Nanobody substitutions at a helical site on a DUF1311 protein

The target was a DUF1311 domain-containing protein from Colwelliaceae. The site lay on its helices, where aromatic and aliphatic side chains sat among acidic and basic ones. Binding was never measured; all structures and outcomes described here were computed predictions.

Target sequence: MYKKALMTVPFLVMFIISSQAEARNKLADCEDLKNDESLLSRCLDGVIDTLDSELQTWINHHTFNLEEKALVNGRYSALKMFKRSQSNFISFRENDCRWRYLAISPDKGAGIAFKQCFVELTKARIIQLSTKTEAQ

Starting nanobody: EVQLVESGGGLVQPGGSLRLSCAASGFVFSNSMMSWVRQAPGKGLEWVSYISATGDTTNYADSVKGRFTISRDNSKNTLYLQMNSLRAEDTASYYCARSWFEDFDFDVWGQGTLVTVSS

The two are predicted to dock like this:
Amino acid sequence: MYKKALMTVPFLVMFIISSQAEARNKLADCEDLKNDESLLSRCLDGVIDTLDSELQTWINHHTFNLEEKALVNGRYSALKMFKRSQSNFISFRENDCRWRYLAISPDKGAGIAFKQCFVELTKARIIQLSTKTEAQ
Amino acid sequence: EVQLVESGGGLVQPGGSLRLSCAASGFVFSNSMMSWVRQAPGKGLEWVSYISATGDTTNYADSVKGRFTISRDNSKNTLYLQMNSLRAEDTASYYCARSWFEDFDFDVWGQGTLVTVSS
């Protein structure tokens, strides 16, 4: 609805502009907002930002370790494939969640379903990256 | 804090070219989908172009297809818009925006940079 909104100059480009809304959110914090889609959507934006920061921490962790191993043994293939794996995950998340959005749109809740999909896929990826492999 | 800062606007003659830049900070830029949106003087907002987080998927408004190219450099947290074959109707303030969908639902905007195309 609002994405094609009438674009009056006043910057209320609408409900997007509240950067103070949620600096740090857990998904559980959004449960009290499920009766207000606009507030829930902004809450989920904050949850996604928090999860993306955590994901980046794990990406950096694995990148650093693989770079160190590559410097020792002269083999860069694991680092290269890890980077490709992460690029593929980001693309997969976008496509998988957009497909779910399009299947619901224009019905109510499509945008919320998209953002919840982002949350769930990102949480799962963090678990995958944070799980220790067997001793090596 | 999430911030987007546009630059590169200016005065250019019809048929000329400009390259806009958008510097991003305060969020994981490489994981975020981005758009360019413009507002001509006295007019409403018009979505211009979209790019996926990895840069593999782009889309354009019909009015700019073949003339404008969106790109990004995730190592520099920077979004770009290359504008070629500029026309008077391209005169507008250009904004970069973090977007959840291709042509709508933008949650963070920059301050804009003015592009004027006139003889």

Numbering ran sequentially along each chain, without an antibody scheme. Each mutant carried two nanobody substitutions and was compared with the working design, the best so far.

1. The first mutant had asparagine in place of Ser30 (CDR1), which grazed target Gln56 and Ile90, and tyrosine in place of Phe106 (CDR3), which had no stable contact. The pair was predicted to be tolerated, without benefit, and was not kept. The pose shifted, but Asn30 only brushed target Ile90 and Tyr106 stayed unengaged, suggesting that both were peripheral.

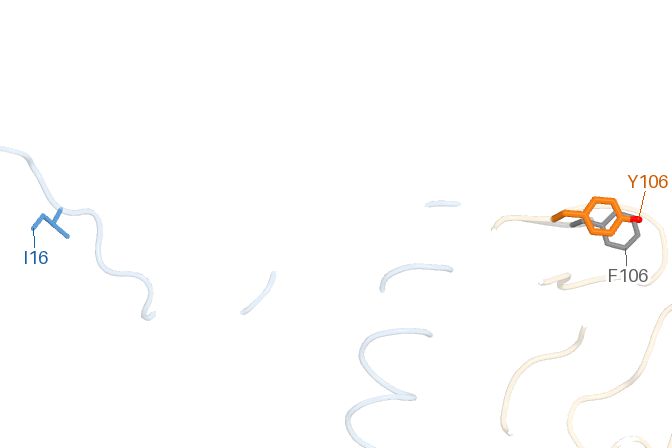
Tyrosine in place of Phe106 near target Ile16, with the old side chain gray, the new one orange and the target blue. In every panel, a dashed line is a polar contact in that particular model; the description keeps to bonds found in a majority of the models.

2. Lysine was put in place of Tyr50 (CDR2), which lightly touched target Glu94 and Arg98, and methionine in place of Trp100 (CDR3). The tryptophan lay against target Asp45, Ile48, Phe114, Lys115 and Phe118, with hydrogen bonds to Asp45 and, through backbone, target Arg98. A large predicted loss followed. No reliable pose emerged, but methionine plausibly could not replace the broad indole surface.

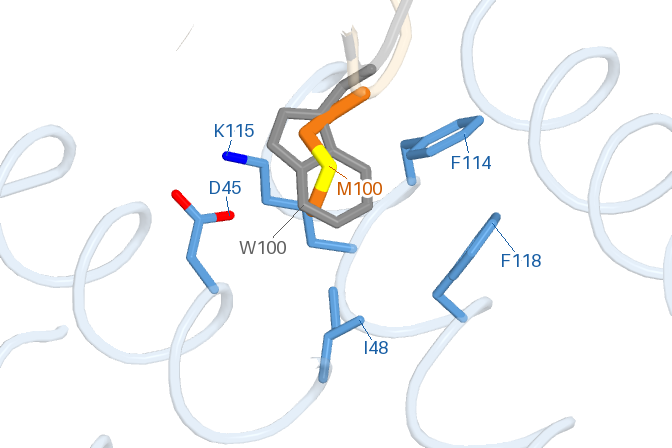
Methionine in place of Trp100, with target Asp45, Ile48, Phe114, Lys115 and Phe118.

3. This mutant combined methionine in place of the lightly engaged Tyr50 with threonine in place of Asp105 (CDR3), which formed a salt bridge with target Lys115. It was predicted to bind worse. In a shifted pose, Met50 grazed target Arg98 and Thr105 found no steady partner. Loss of the charge pair was a likely contributor.

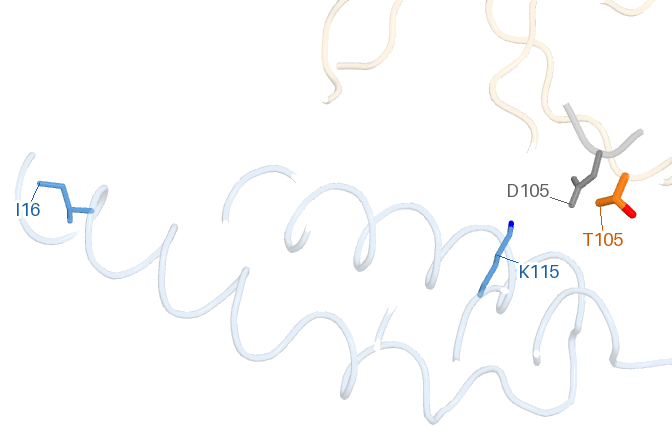
Threonine in place of Asp105, with target Ile16 and Lys115.

4. Aspartate stood in place of Asn31 (CDR1), which touched target Asp52 and Ile90 and made a backbone hydrogen bond with Arg93. Tyrosine stood in place of Asp107 (CDR3), which faced the like charge of target Asp45. A weaker binder was expected. Tyr107 rested on Asp45, removing one repulsion, but Asp31 brought a negative charge beside target Asp52, which may have outweighed that relief.

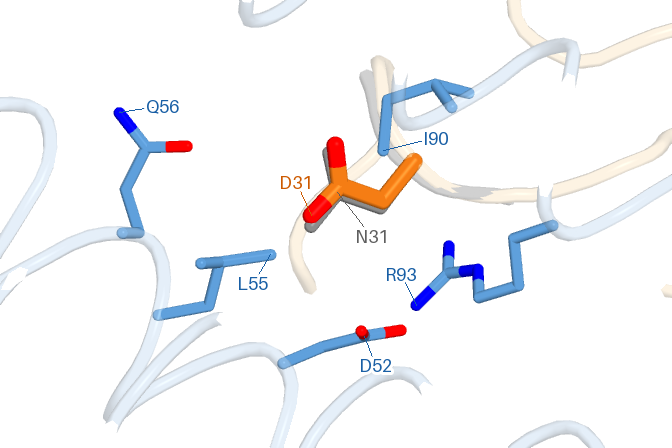
Aspartate in place of Asn31, with target Asp52, Ile90 and Arg93.

5. Valine was introduced in place of Ala53 (CDR2), whose backbone hydrogen-bonded to target Glu94, and in place of Phe104 (CDR3), which leaned on target Tyr101. The combination was predicted to be severely damaging. The nanobody could not be placed reliably; crowding near Glu94 and loss of an aromatic contact were both possible causes.

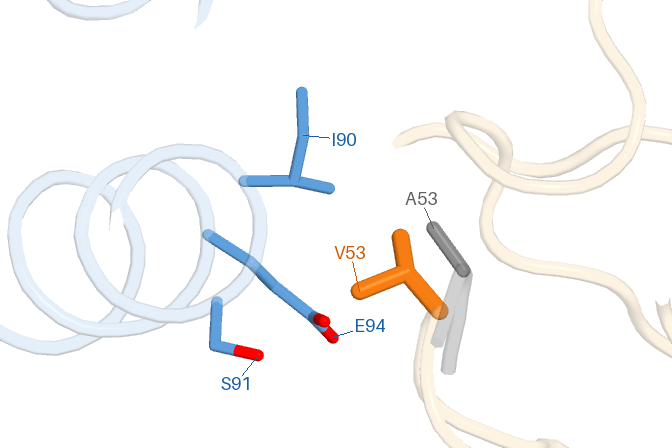
Valine in place of Ala53, with target Ile90, Ser91 and Glu94.

6. CDR3 received tyrosine in place of Phe101, which contacted target Tyr101, Gly111 and Phe114, and aspartate in place of Phe104, another neighbor of target Tyr101. The mutant was predicted to bind far worse. Its pose was uncertain, but adding a hydroxyl and a charge may have ill suited this aromatic patch.

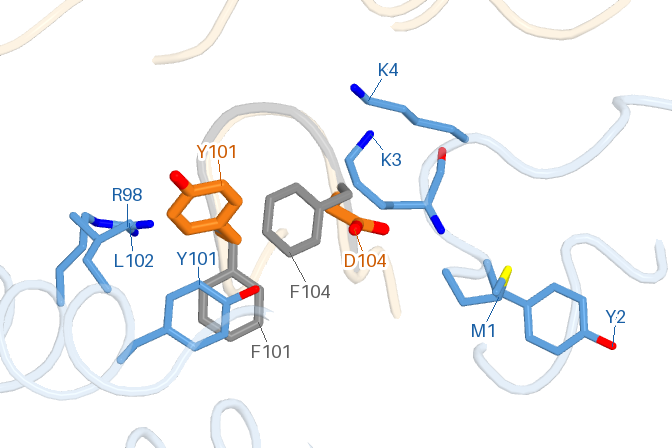
Tyrosine in place of Phe101 and aspartate in place of Phe104, overlaid on the earlier pose near target Arg98, Tyr101 and Leu102.

7. Isoleucine in place of Trp100 and tryptophan in place of Phe101 altered adjacent residues that both met target Phe114. The result was a predicted loss. No dependable pose was obtained, and a tryptophan one position along apparently did not make up for the original pair of rings.

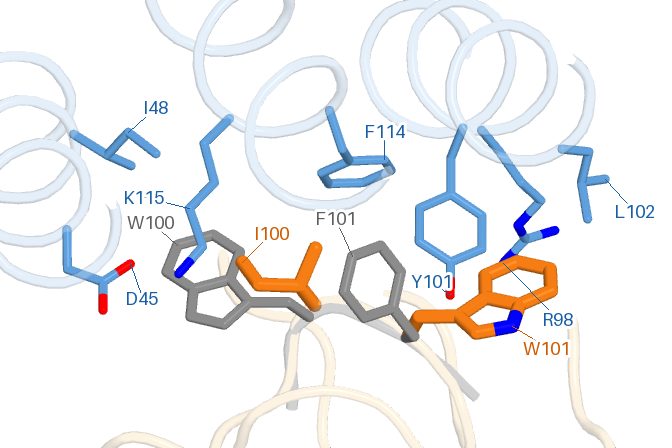
Isoleucine in place of Trp100 and tryptophan in place of Phe101, with target Asp45, Ile48, Tyr101 and Phe114.

8. Aspartate in place of Ser30, at the margin near target Gln56 and Ile90, accompanied tyrosine in place of Phe101, beside target Tyr101, Gly111 and Phe114. This mutant was expected to be a weaker binder. Asp30 made no lasting contact and the new tyrosine kept the same partners, but the pose moved and nanobody Phe104 left target Tyr101. The contacts did not clearly explain the loss.

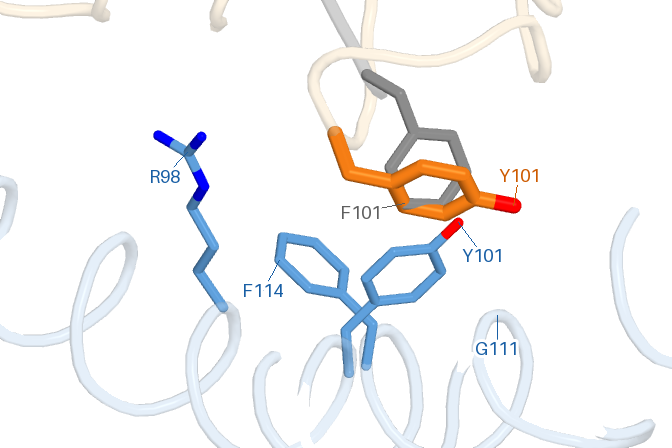
Tyrosine in place of Phe101, with target Arg98, Tyr101, Gly111 and Phe114.

9. Histidine was tried in place of the marginal Ser30, with threonine in place of Asp103 (CDR3), which touched target Lys3. Predicted binding was essentially unchanged, and neither substitution was kept. His30 hydrogen-bonded to target Gln56, Thr103 skimmed target Tyr101, and nanobody Asp105 gained a salt bridge with target Arg42. Such polar contacts compete with water and may have added little.

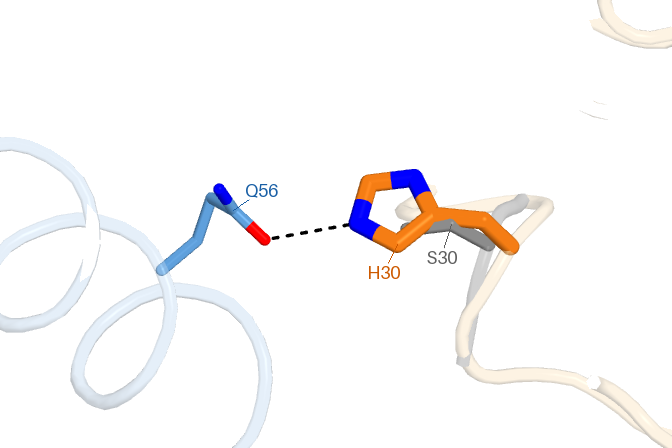
Histidine in place of Ser30, with target Gln56.

10. The mutant carried glycine in place of Ala53, the backbone partner of target Glu94, and lysine in place of nanobody Arg98 (CDR3), which formed a salt bridge with target Asp49. The predicted loss was large. With no trustworthy pose, the cause stayed open: glycine may have loosened CDR2, or lysine, though positive, may have lacked arginine's reach and hydrogen-bonding geometry.

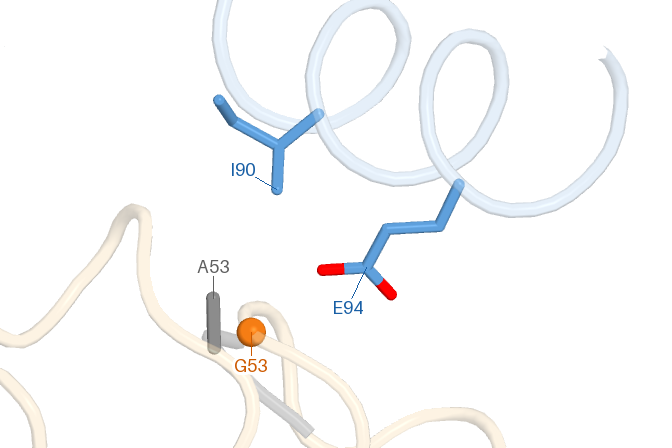
Glycine in place of Ala53, with target Ile90 and Glu94.

11. Glutamine went in place of Tyr50, which brushed target Glu94 and Arg98, and tryptophan in place of Phe106, which had no steady partner. A much weaker binder was expected. The pose was unresolved, and the sparse original contacts did not account for so large an effect.

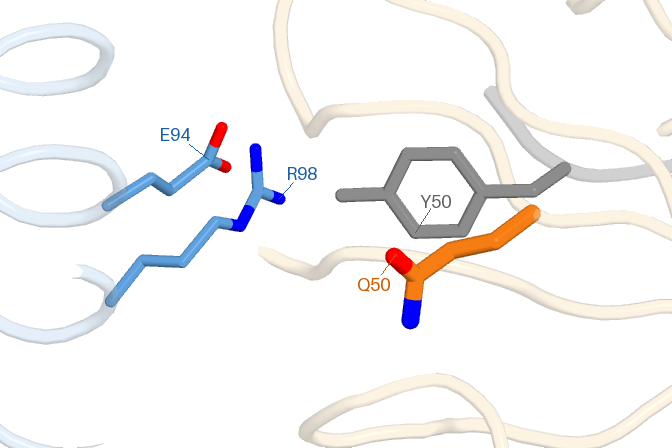
Glutamine in place of Tyr50, with target Glu94 and Arg98.

12. Threonine in place of Asp56 (CDR2), which grazed target Ser91, was paired with glycine in place of nanobody Arg98, the partner of target Asp49. These substitutions were predicted to be highly damaging. No pose was credible, but glycine could not have supplied the salt bridge and may also have made the base of CDR3 too flexible.

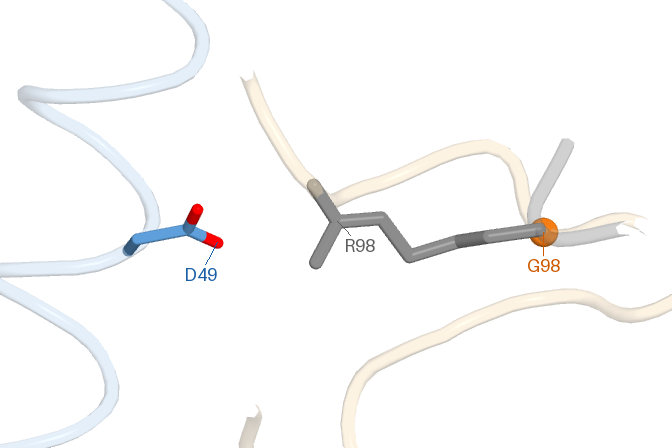
Glycine in place of nanobody Arg98, overlaid on the earlier pose beside target Asp49.

13. Isoleucine was put in place of Thr54 (CDR2), which touched target Ile90 and hydrogen-bonded to Ser91, and alanine in place of Asp107, close to target Asp45. The mutant was predicted to bind better and became the working design. Ile54 lay against target Ser87 and Ile90, while Ala107 lightly met target Arg42 and Asp45. As the pose shifted, nanobody Asp105 gained a salt bridge with Arg42, and Phe104 parted from target Tyr101. Added nonpolar contact and relief of charge repulsion could each have contributed.

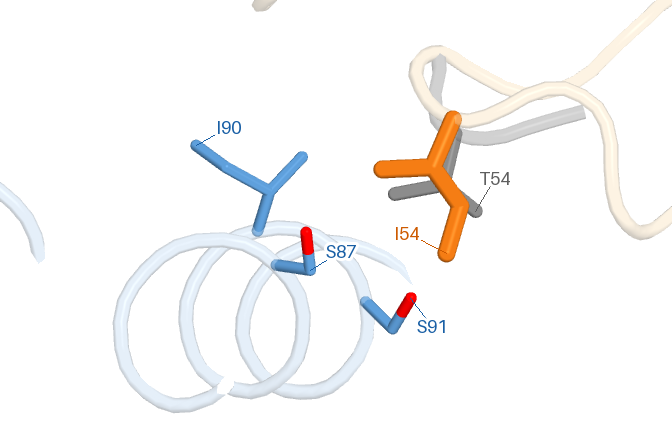
Isoleucine in place of Thr54, with target Ser87, Ile90 and Ser91.

14. The new working design received alanine in place of Tyr50, by now hydrogen-bonded to target Arg98, and glycine in place of Ile54, which met target Ser87 and Ile90. This brought a predicted loss. Neither small residue held a contact, and nanobody Trp100 no longer rested on target Asp45. Trimming both side chains probably removed useful CDR2 surface.

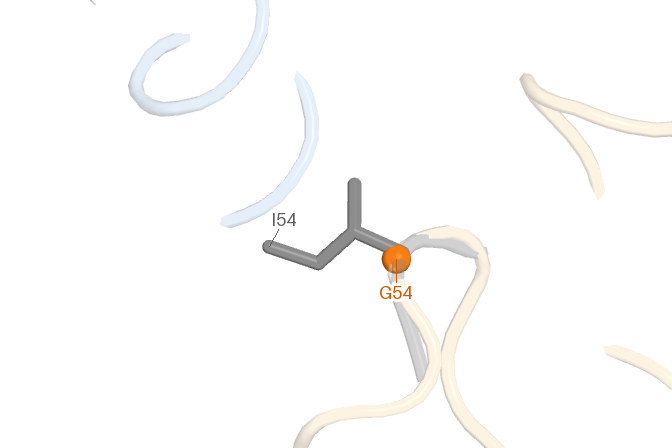
Glycine in place of Ile54, with the earlier nanobody overlaid on the new pose and no target residue near enough to draw.

15. Arginine stood in place of Met33 (CDR1), which lay against target Glu94, Phe114 and Phe118, and threonine in place of Ile54, the neighbor of target Ser87 and Ile90. The pair was predicted to be damaging. Thr54 recovered its hydrogen bond to target Ser91, whereas Arg33 lost methionine's contacts and approached target Arg98. Repulsion between the arginines and reduced nonpolar contact were plausible causes.

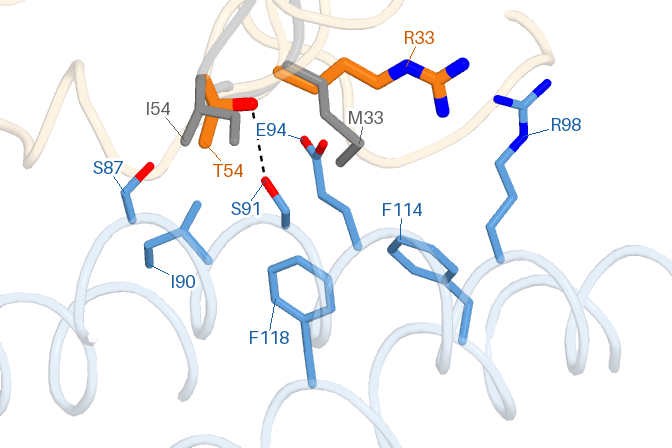
Arginine in place of Met33 and threonine in place of Ile54, with target Ile90, Ser91, Glu94, Arg98, Phe114 and Phe118.

16. Tyrosine in place of nanobody Arg98, which paired with target Asp49, came with isoleucine in place of Trp100, which spanned target Asp45, Ile48, Phe114, Lys115 and Phe118. Binding was predicted to be far worse. No reliable pose remained, as with every earlier substitution at either position, suggesting that these residues helped anchor CDR3.

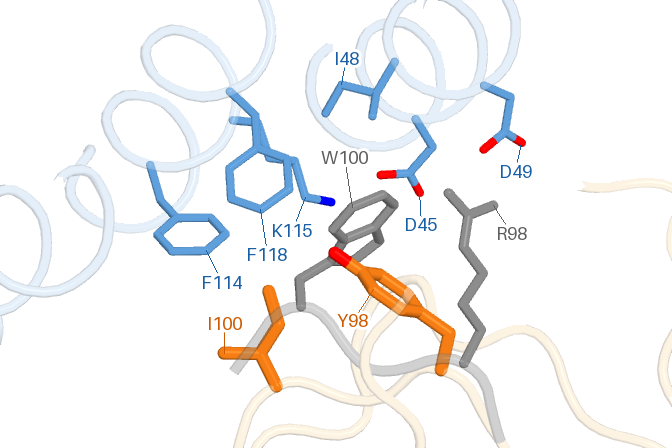
Tyrosine in place of nanobody Arg98 and isoleucine in place of Trp100, overlaid on the earlier pose with target Asp45, Ile48, Asp49, Phe114 and Phe118.

17. Leucine was introduced in place of Asn31, which contacted target Ile90 and Arg93, and asparagine in place of Tyr50, which hydrogen-bonded to target Arg98. The substitutions were predicted to be advantageous, and both entered the working design. Leu31 kept the backbone hydrogen bond to Arg93 and lay against target Asp52, Leu55 and Ile90. Asn50 had no stable contact, and nanobody Met33 lost touch with target Phe118. Leucine's wider nonpolar contact may have outweighed these losses.

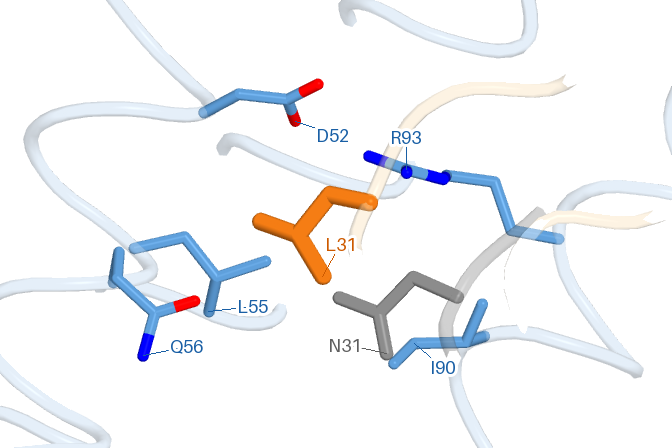
Leucine in place of Asn31, with target Asp52, Leu55, Ile90 and Arg93.

18. Asparagine went in place of Leu31, which met target Asp52, Leu55 and Ile90, and aspartate in place of Glu102 (CDR3), which had no steady contact. The mutant was expected to be a far weaker binder. Asn31 kept target Ile90 and Arg93 but lost Asp52 and Leu55, and Asp102 grazed target Arg98. In the shifted pose, Met33 left target Glu94 and Ala107 left target Arg42. This supported a role for leucine without isolating it.

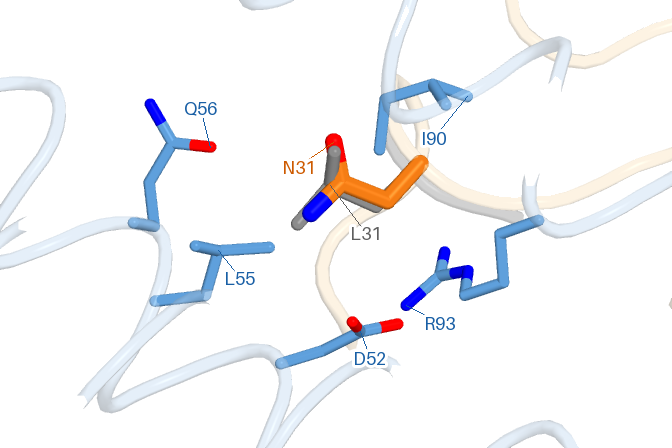
Asparagine in place of Leu31, with target Asp52, Leu55, Ile90 and Arg93.

The best design was mutant 17, which differed from the start by Leu31, Asn50, Ile54 and Ala107. It was predicted to bind far better than the starting nanobody, with moderate confidence in the modelled interface.

Final nanobody: EVQLVESGGGLVQPGGSLRLSCAASGFVFSLSMMSWVRQAPGKGLEWVSNISAIGDTTNYADSVKGRFTISRDNSKNTLYLQMNSLRAEDTASYYCARSWFEDFDFAVWGQGTLVTVSS

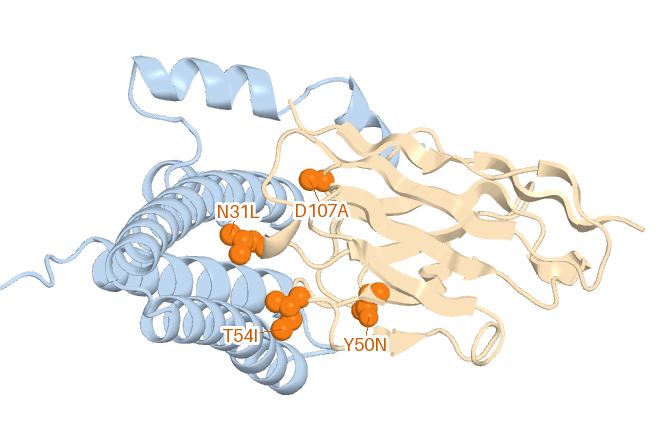
The final complex, with the target pale blue, the nanobody pale orange and the substituted side chains as orange spheres.

The predictions favored an aromatic center in CDR3, with Trp100 against target Ile48, Phe114, Lys115 and Phe118, and Phe101 against target Arg98 and Phe114. Complementary charges flanked it: nanobody Arg98 opposite target Asp49, and nanobody Asp105 opposite target Arg42 and Lys115. In the other loops, nonpolar side chains were preferred, with Leu31 and Ile54 around target Ile90, Met33 on target Glu94 and Phe114, and a small Ala53 whose backbone bonded to Glu94. Position 107 appeared best small and neutral.

The predictions disfavored like charges at close range, namely acids at nanobody positions 31 and 107 and arginine at 33, as well as replacing nanobody Arg98 or Trp100 or putting glycine at 53 or 54. Because substitutions came in pairs, each single-position preference remained an inference.